# Side-chain swaps in a nanobody against a GIY-YIG domain protein

The target was a GIY-YIG domain-containing protein from Eubacteriales.

Target sequence, possibly a single domain: MRDKIIRINWNKACLLDEAIASELSNTQGLYYISRVFGNKETSLYLGIATKNNTIRHRLIGHRDSWLRRYRGKIYIRIGHVIYPIKPDSSIIDHAESAILYEQSAVFYKNTSKTKSYSYKDLYRIENEGDIFELKPIIRMHDQE

Starting nanobody, numbered sequentially along the chain: EVQLVESGGGLVQAGGSLRLSCVASGITLGRTLMAWYRQPPGNERDWVATIYRSDTAYADSVKGRFTVSRDNAKNTLYLQMNSLEPEDTATYYCWDIINNIWGQGTLVTVSS

This is the structural model for those sequences.
């Protein structure tokens, strides 16, 4: 049985408004939201932008809704799939699903994809760069 | 110090060809995710092509006409543009996505 790989590079964390302004967010991919409050960094949310959307549009939506209620500083790490190159929406969605299933306790503001993983092809997820609480390697197993 | 410098732009008639170069210093192009983007006059930047190691991808509007390549010995990224059309007129940028470094751009003008 052959392993398939999704490799993601995570850019250095920056403040929410810096991420929104950056050309890095004018792309499709993944984003990792954390908060620094009282000198403690806490992971909040993992999300994606696919199809006709960008990470920037997603971040603006979050900023203008649930994120504005958080005290402290909101940080964003932007993730791009570097293998396979120029991934379609299904690859980005697969990566999100695998990470959220494996690390649901870390991303406690996420409410979907945290309790089941239903993809037939099993991927190894490799996270590199500024990954904070992301696991460097996630290997999915068949669900029963 | 990391720099990306594009060159090879200019004026060309429709149907013609140009090869753009992007020379990198301070980074190794073979180990990063590189892209070509273009900004038509008065418009937003549009994705053209991406390369990572030996894998490439292209925007539908340029498939079959443009080819991205890399020469690791010269630490240089290339964009070969064939069958140029007036709609290809733009400033072309190379972008190191992983390190978030843009070149300053090179202007391509395609006349009818």
């Amino acid at each position: 049985m052959r392993d398939k790989i999704i490799r993601i590079n995570w850019n250095k964390a920056c403040l929410l408004d810096e991420a929104i302004a950056s050309e890095l967010s004018n792309t499709q991919g993944l984003y990792y939201i954390s908060r620094v409050f009282g000198n403690k960094e806490t992971s909040l949310y993992l999300g994606i932008a696919t199809k006709n959307n960008t990470i920037r549009h997603r971040l603006i939506g979050h900023r203008d809704s649930w994120l504005r209620r958080y005290r402290g500083k909101i940080y964003i790490r932007i993730g791009h799939v570097i293998y396979p190159i120029k991934p379609d929406s299904s690859i980005i969605d697969h990566a999100e699903s695998a990470i959220l299933y494996e690390q649901s306790a870390v991303f406690y503001k996420n409410t979907s994809k945290t309790k089941s993983y239903s993809y037939k092809d099993l991927y190894r997820i490799e996270n590199e760069g500024d990954i904070f609480e992301l696991k460097p390697i996630i290997r999915m197993h068949d669900q029963e | 110090e990391v720099q990306l410098v594009e060159s090879g732009g200019g004026l060309v008639q429709a149907g013609g060809s140009l090869r753009l170069s992007c020379v990198a210093s301070g980074i190794t192009l073979g180990r990063t995710l590189m892209a070509w983007y273009r900004q038509p006059p008065g418009n937003e930047r549009d994705w053209v092509a991406t390369i990572y190691r030996s894998d490439t991808a292209y925007a539908d509007s340029v498939k079959g006409r443009f080819t991205v390549s890399r020469d690791n010995a010269k630490n240089t990224l290339y964009l070969q543009m064939n069958s140029l059309e007036p709609e290809d007129t733009a400033t072309y940028y190379c972008w190191d996505i992983i390190n978030n470094i843009w070149g300053q751009g090179t202007l391509v003008t395609v006349s009818s």

Every structure and every statement about binding here came from prediction, and nothing was measured.

## Tyr52 to Gly

Swapping the binder's Tyr52 to Gly, in CDR2, was predicted to destabilize the complex. Glycine removed an aromatic ring and allowed more backbone freedom, but neither design had a reliable placement on the target, so no lost contact could be identified. The starting nanobody remained the template, the best design so far.

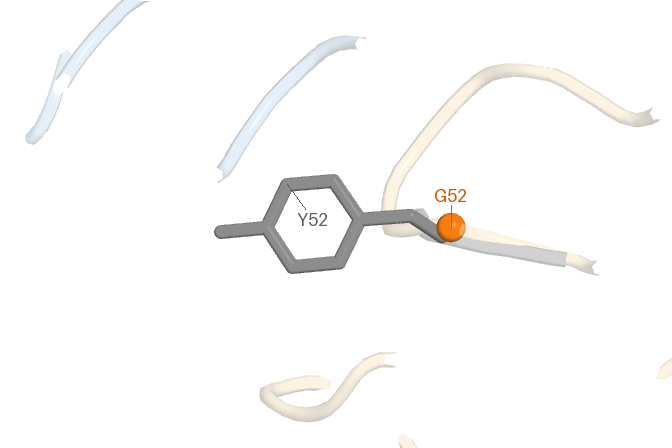
Tyr52 to Gly, with the old binder overlaid on the new pose and no target residue near enough to draw; close-ups show old side chains in gray, new ones in orange and target residues in blue. Each close-up shows one of several predicted models, with close polar atoms joined by dashes; the description keeps to bonds found in a majority of the models.

## Leu33 to Phe and Asn100 to Gln

Pairing Leu33 to Phe in CDR1 with Asn100 to Gln in CDR3 was disfavored by the calculation. Both side chains grew, one into a ring and the other by a methylene group. Docking remained uncertain, leaving no contacts to explain the decline.

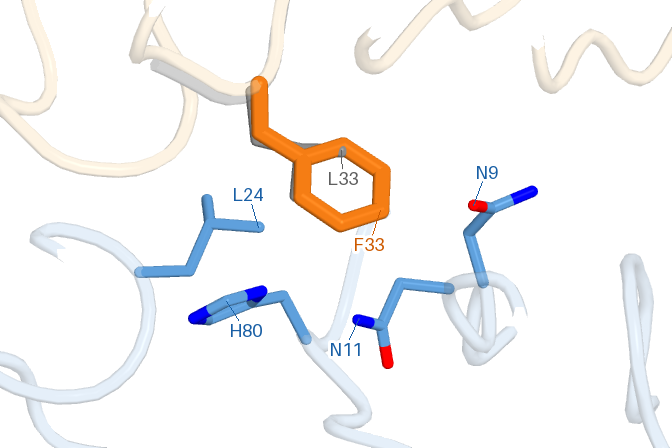
Leu33 to Phe near target Asn9, Asn11, Leu24 and His80, with the old binder overlaid on the new pose.

## Tyr52 to Ser

Tyr52 to Ser was computed to be unfavorable. Serine kept a hydroxyl group but, like glycine, lacked the ring. This hinted that side-chain bulk mattered here, although there was no dependable pose to show why.

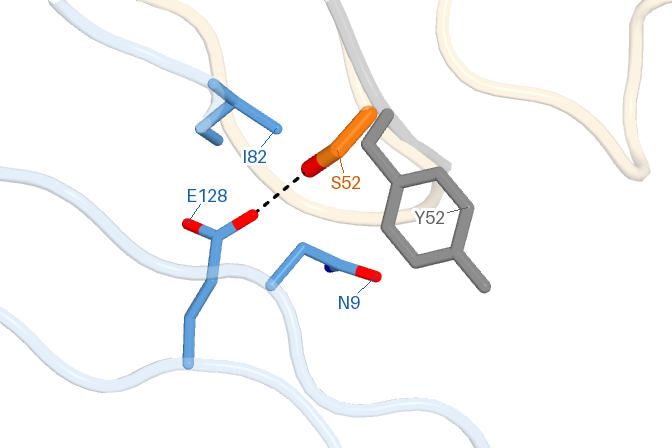
Tyr52 to Ser near target Asn9, Ile82 and Glu128, with the old binder overlaid on the new pose.

## Leu33 to Trp and Thr50 to Phe

The variant combining Leu33 to Trp with Thr50 to Phe, in CDR2, was predicted to be deleterious. Two large aromatic groups added hydrophobic surface without settling the nanobody onto the target, and their separate effects could not be distinguished.

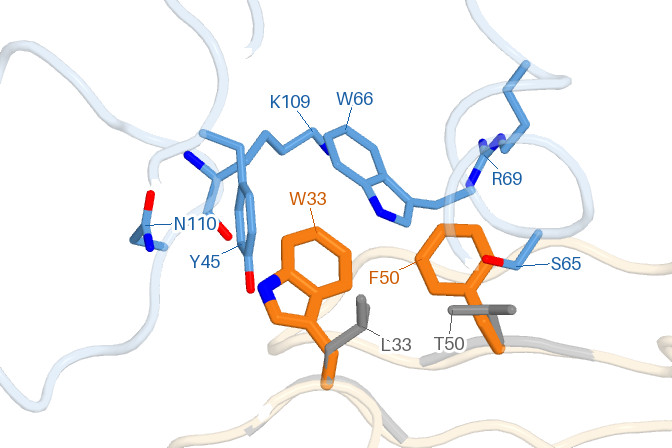
Leu33 to Trp and Thr50 to Phe with target Tyr45, Ser65, Trp66, Arg69, Lys109 and Asn110, the old binder overlaid on the new pose.

## Ile98 to Thr

In CDR3, Ile98 to Thr was predicted to be roughly neutral. Threonine was smaller and more polar but shared isoleucine's branch at the beta carbon, next to the backbone. The binding mode stayed unresolved, and the template was unchanged.

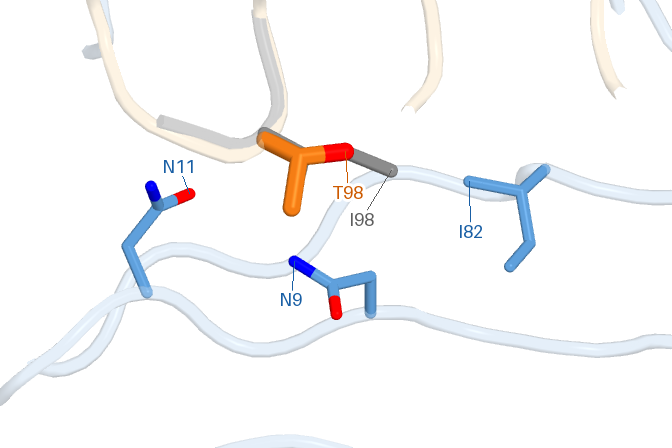
Ile98 to Thr beside target Asn9, Asn11 and Ile82.

## Asp55 to Tyr

The calculation disfavored Asp55 to Tyr in CDR2. A short, negatively charged side chain became a large, neutral ring. With neither design convincingly docked, the effects of charge and size remained unclear.

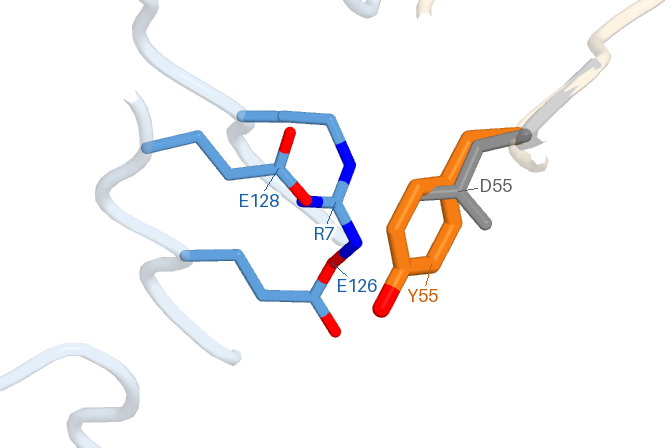
Asp55 to Tyr near target Arg7, Glu126 and Glu128, with the old binder overlaid on the new pose.

## Ile98 to Asn

Ile98 to Asn was predicted to stabilize the complex, and this variant became the template. The nanobody now adopted a credible pose, with its Asn98 resting against Asn9 on a target strand and making a backbone hydrogen bond to Asn11 in the adjoining loop.

Polarity alone seemed an incomplete explanation, since threonine had not helped. Unlike isoleucine and threonine, asparagine has no beta branch, which may have let the CDR3 backbone settle against the target.

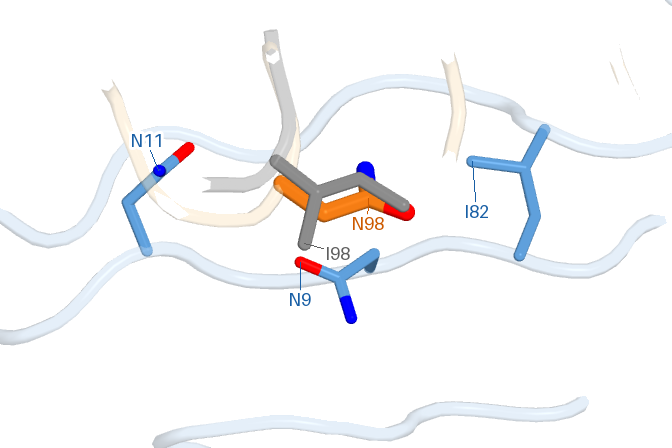
Ile98 to Asn beside target Asn9, Asn11 and Ile82.

## Ile51 to Thr

Ile51 to Thr, in CDR2, was computed to be favorable and joined Asn98 in the template. Both the old and new residues only grazed target Ile85, so the contacts did not explain the gain. An indirect effect on the shape of CDR2 was possible.

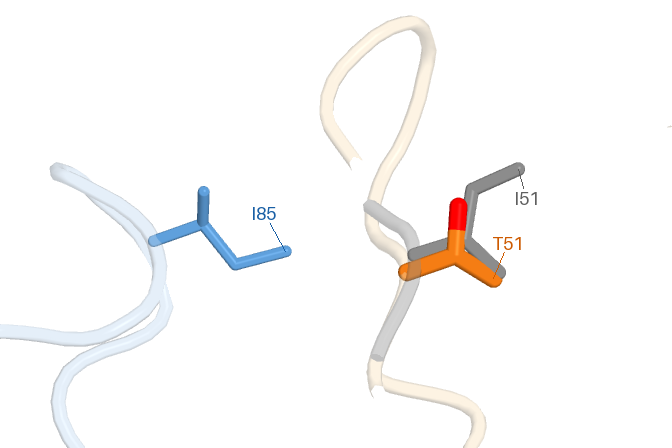
Ile51 to Thr beside target Ile85.

## Leu33 to Tyr

Leu33 to Tyr was predicted to destabilize the complex severely. In the template, the binder's Leu33 lay against Ile82, a hydrophobic residue on a target strand, whereas the variant had no reliable pose. Leucine probably fitted a space that could not accommodate a longer, rigid ring. The earlier variants with Phe or Trp here were consistent with this, though each carried a second swap.

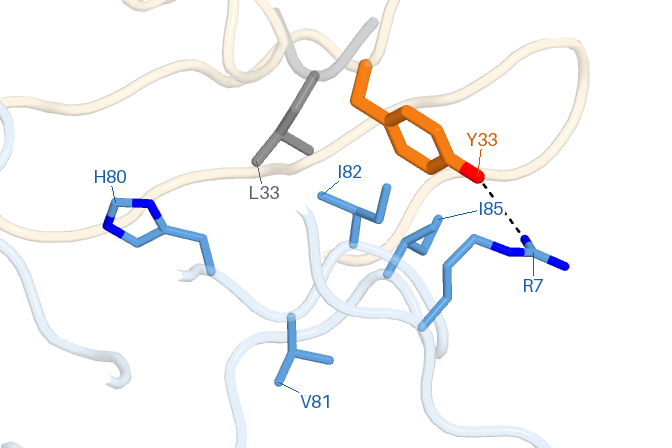
Leu33 to Tyr among target Arg7, His80, Val81, Ile82 and Ile85.

## Thr50 to Val and Tyr52 to Val

Together, Thr50 to Val and Tyr52 to Val were strongly disfavored by the calculation. The binder's Thr50 had contacted target Ile85, and its Tyr52 had leaned on target Ile82, but docking became uncertain with the two valines. The first swap preserved shape while removing a hydroxyl, and the second removed a broad ring. Either could have been responsible.

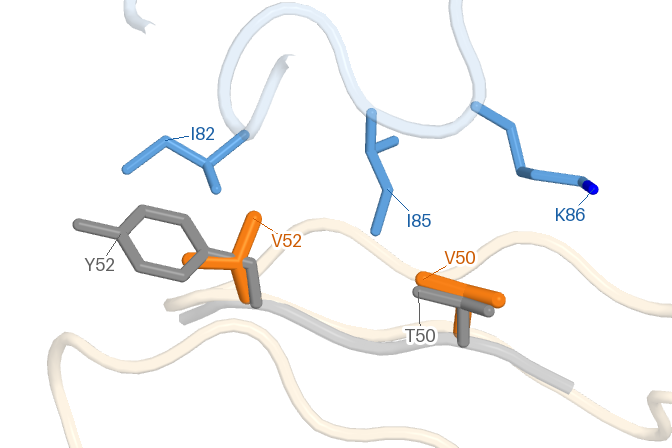
Thr50 to Val and Tyr52 to Val near target Ile82, Ile85 and Lys86.

## Leu33 to Gln and Ala57 to Ser

Combining Leu33 to Gln with Ala57 to Ser, in CDR2, was predicted to be highly deleterious. The template had placed Leu33 against target Ile82 and Ala57 against target Lys86; the variant lost that defined arrangement. Both swaps put polar groups where hydrocarbon had done the packing. Burying such groups without hydrogen-bond partners is costly, which offered a plausible explanation without singling out either swap.

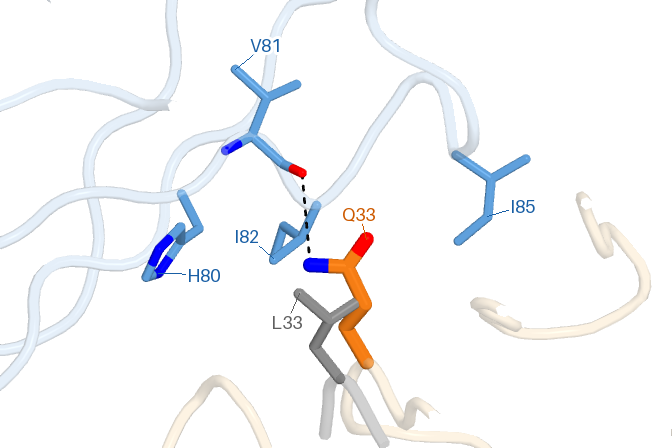
Leu33 to Gln near target His80, Val81, Ile82 and Ile85.

## Leu33 to Phe and Tyr52 to Gly

The pair Leu33 to Phe and Tyr52 to Gly was computed to be very unfavorable. Both original binder residues had pressed against target Ile82, and no trustworthy pose survived their replacement. Adding a ring at position 33 apparently could not make up for removing one at position 52, and may have been harmful itself.

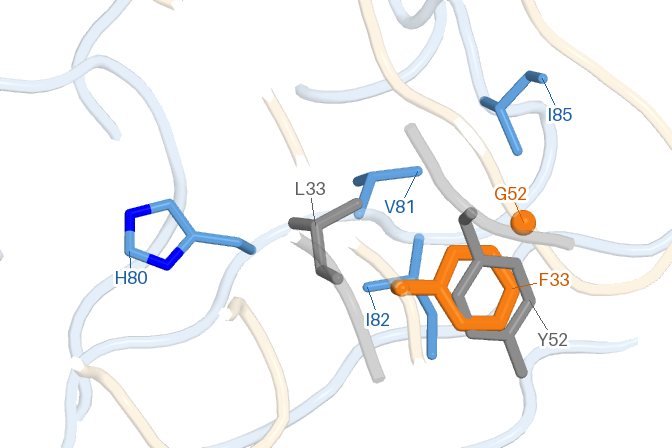
Leu33 to Phe and Tyr52 to Gly near target His80, Val81, Ile82 and Ile85.

## Asp55 to Val

A large destabilization was predicted for Asp55 to Val. The binder's Asp55 had sat against Ile85 in a target loop, so a hydrophobic replacement might have seemed a natural match, yet the variant could not be placed reliably. Since tyrosine had also been disfavored, aspartate may have supported the CDR2 turn or kept a partly exposed position well solvated. The contact alone did not account for the preference.

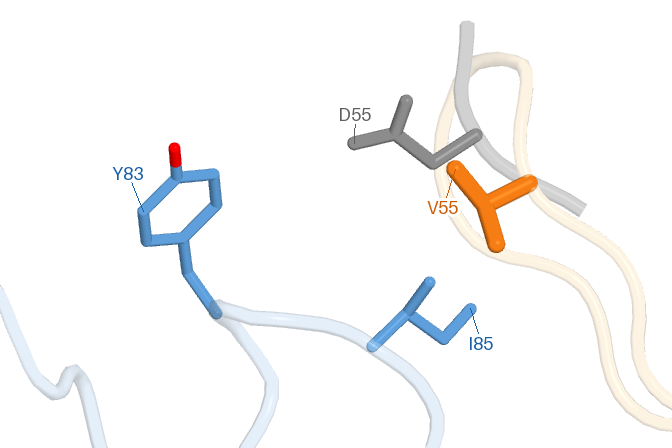
Asp55 to Val beside target Tyr83 and Ile85.

## Tyr52 to Ile

Tyr52 to Ile was heavily disfavored by the calculation. The binder's tyrosine had covered part of target Ile82, while isoleucine gave no convincing pose. Hydrophobicity alone was therefore apparently insufficient. Alongside the glycine, serine and valine variants, this suggested a need for the reach and flat face of the ring.

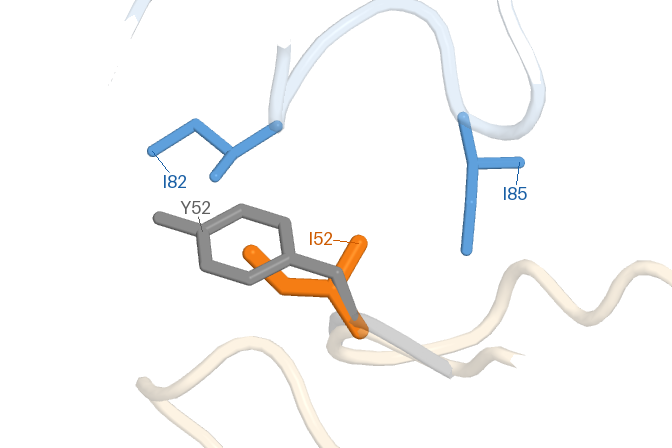
Tyr52 to Ile near target Ile82 and Ile85, with the variant overlaid on the template's pose.

## Asn100 to Phe

Asn100 to Phe was predicted to be strongly deleterious. The binder's Asn100 had nestled against Leu24 on a target helix, and the docking lost its definition with phenylalanine. Despite that hydrophobic neighbor, the site seemed to suit a compact polar residue. The earlier variant containing the longer Gln100 agreed, although it had also changed position 33.

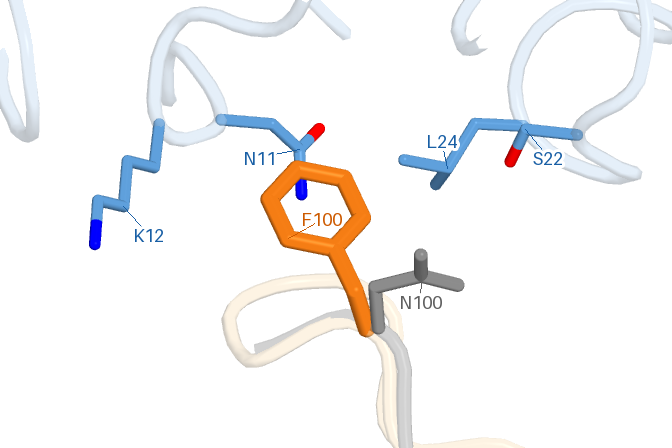
Asn100 to Phe near target Asn11, Lys12, Ser22 and Leu24, with the variant overlaid on the template's pose.

## Ile97 to Leu and Asn98 to Phe

The neighboring CDR3 swaps Ile97 to Leu and Asn98 to Phe were predicted to be beneficial, and both were kept. Binder residue 97 shifted its packing from target His80 to Leu24. At position 98, the template's asparagine had both touched and hydrogen-bonded to target Asn9. Phenylalanine gave up that bond but stayed against Asn9 and also reached Ile82. Both positions retained their backbone hydrogen bonds to target Asn11.

The new hydrophobic contacts may have outweighed the lost polar one, though neither swap was tested alone. Phenylalanine also lacks a beta branch, in keeping with the earlier pattern at position 98.

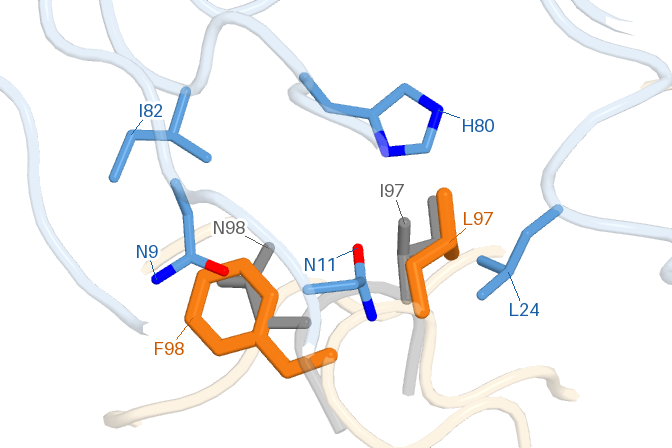
Ile97 to Leu and Asn98 to Phe among target Asn9, Asn11, Leu24, His80 and Ile82.

## The resulting design

The best design carried Ile51 to Thr, Ile97 to Leu and Asn98 to Phe, the last replacing what had originally been Ile98. The calculation favored it greatly over the starting nanobody, although its interface was modelled with only moderate confidence.

Final sequence: EVQLVESGGGLVQAGGSLRLSCVASGITLGRTLMAWYRQPPGNERDWVATTYRSDTAYADSVKGRFTVSRDNAKNTLYLQMNSLEPEDTATYYCWDLFNNIWGQGTLVTVSS

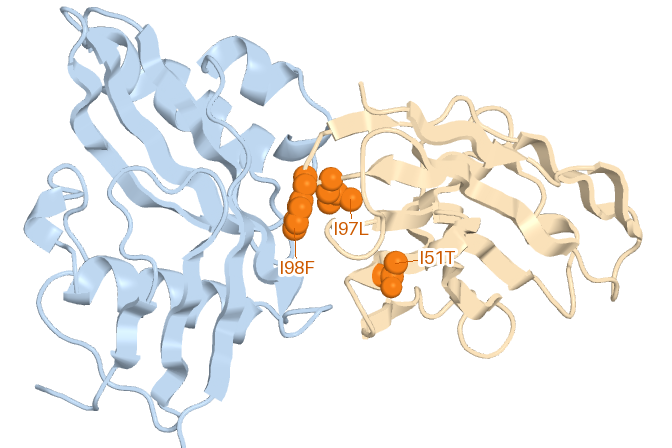
The whole final complex, with the target in pale blue, the binder in pale orange and the side chains that differ from the start as orange spheres.

## What the predictions favored against this target

The predictions favored surrounding target Ile82 with well-fitted hydrophobic side chains: leucine at binder position 33, tyrosine at 52 and, alongside Leu97, phenylalanine at 98. On the nearby target loop, Ile85 met the binder's Thr50 and Asp55, while Lys86 met Ala57 and framework Trp47. Threonine was preferred to isoleucine at binder position 51, for reasons the contacts did not reveal.

CDR3 held the other part of the interface. Binder residues 97 and 98 made backbone hydrogen bonds to target Asn11, and the better designs had no beta branch at 98. Target Leu24 was covered by the binder's Trp95, Leu97 and Asn100, with Trp95 also touching Glu23 and Thr27, and framework Trp102 touching Glu23. The small amide at 100 suited this edge, where Asn100 hydrogen-bonded to target Ser22 in the final model. The three tryptophans were never varied, so their importance remained untested.

The predictions argued against removing the ring at 52, adding one at 33 or 100, or replacing Asp55 with valine or tyrosine. Variants with polar swaps at both 33 and 57, or with valine or phenylalanine at 50, were also disfavored, though only in combinations. Overall, they favored hydrophobic packing of the right shape around target Ile82 and Leu24, with the small polar residues at binder positions 55 and 100 left in place.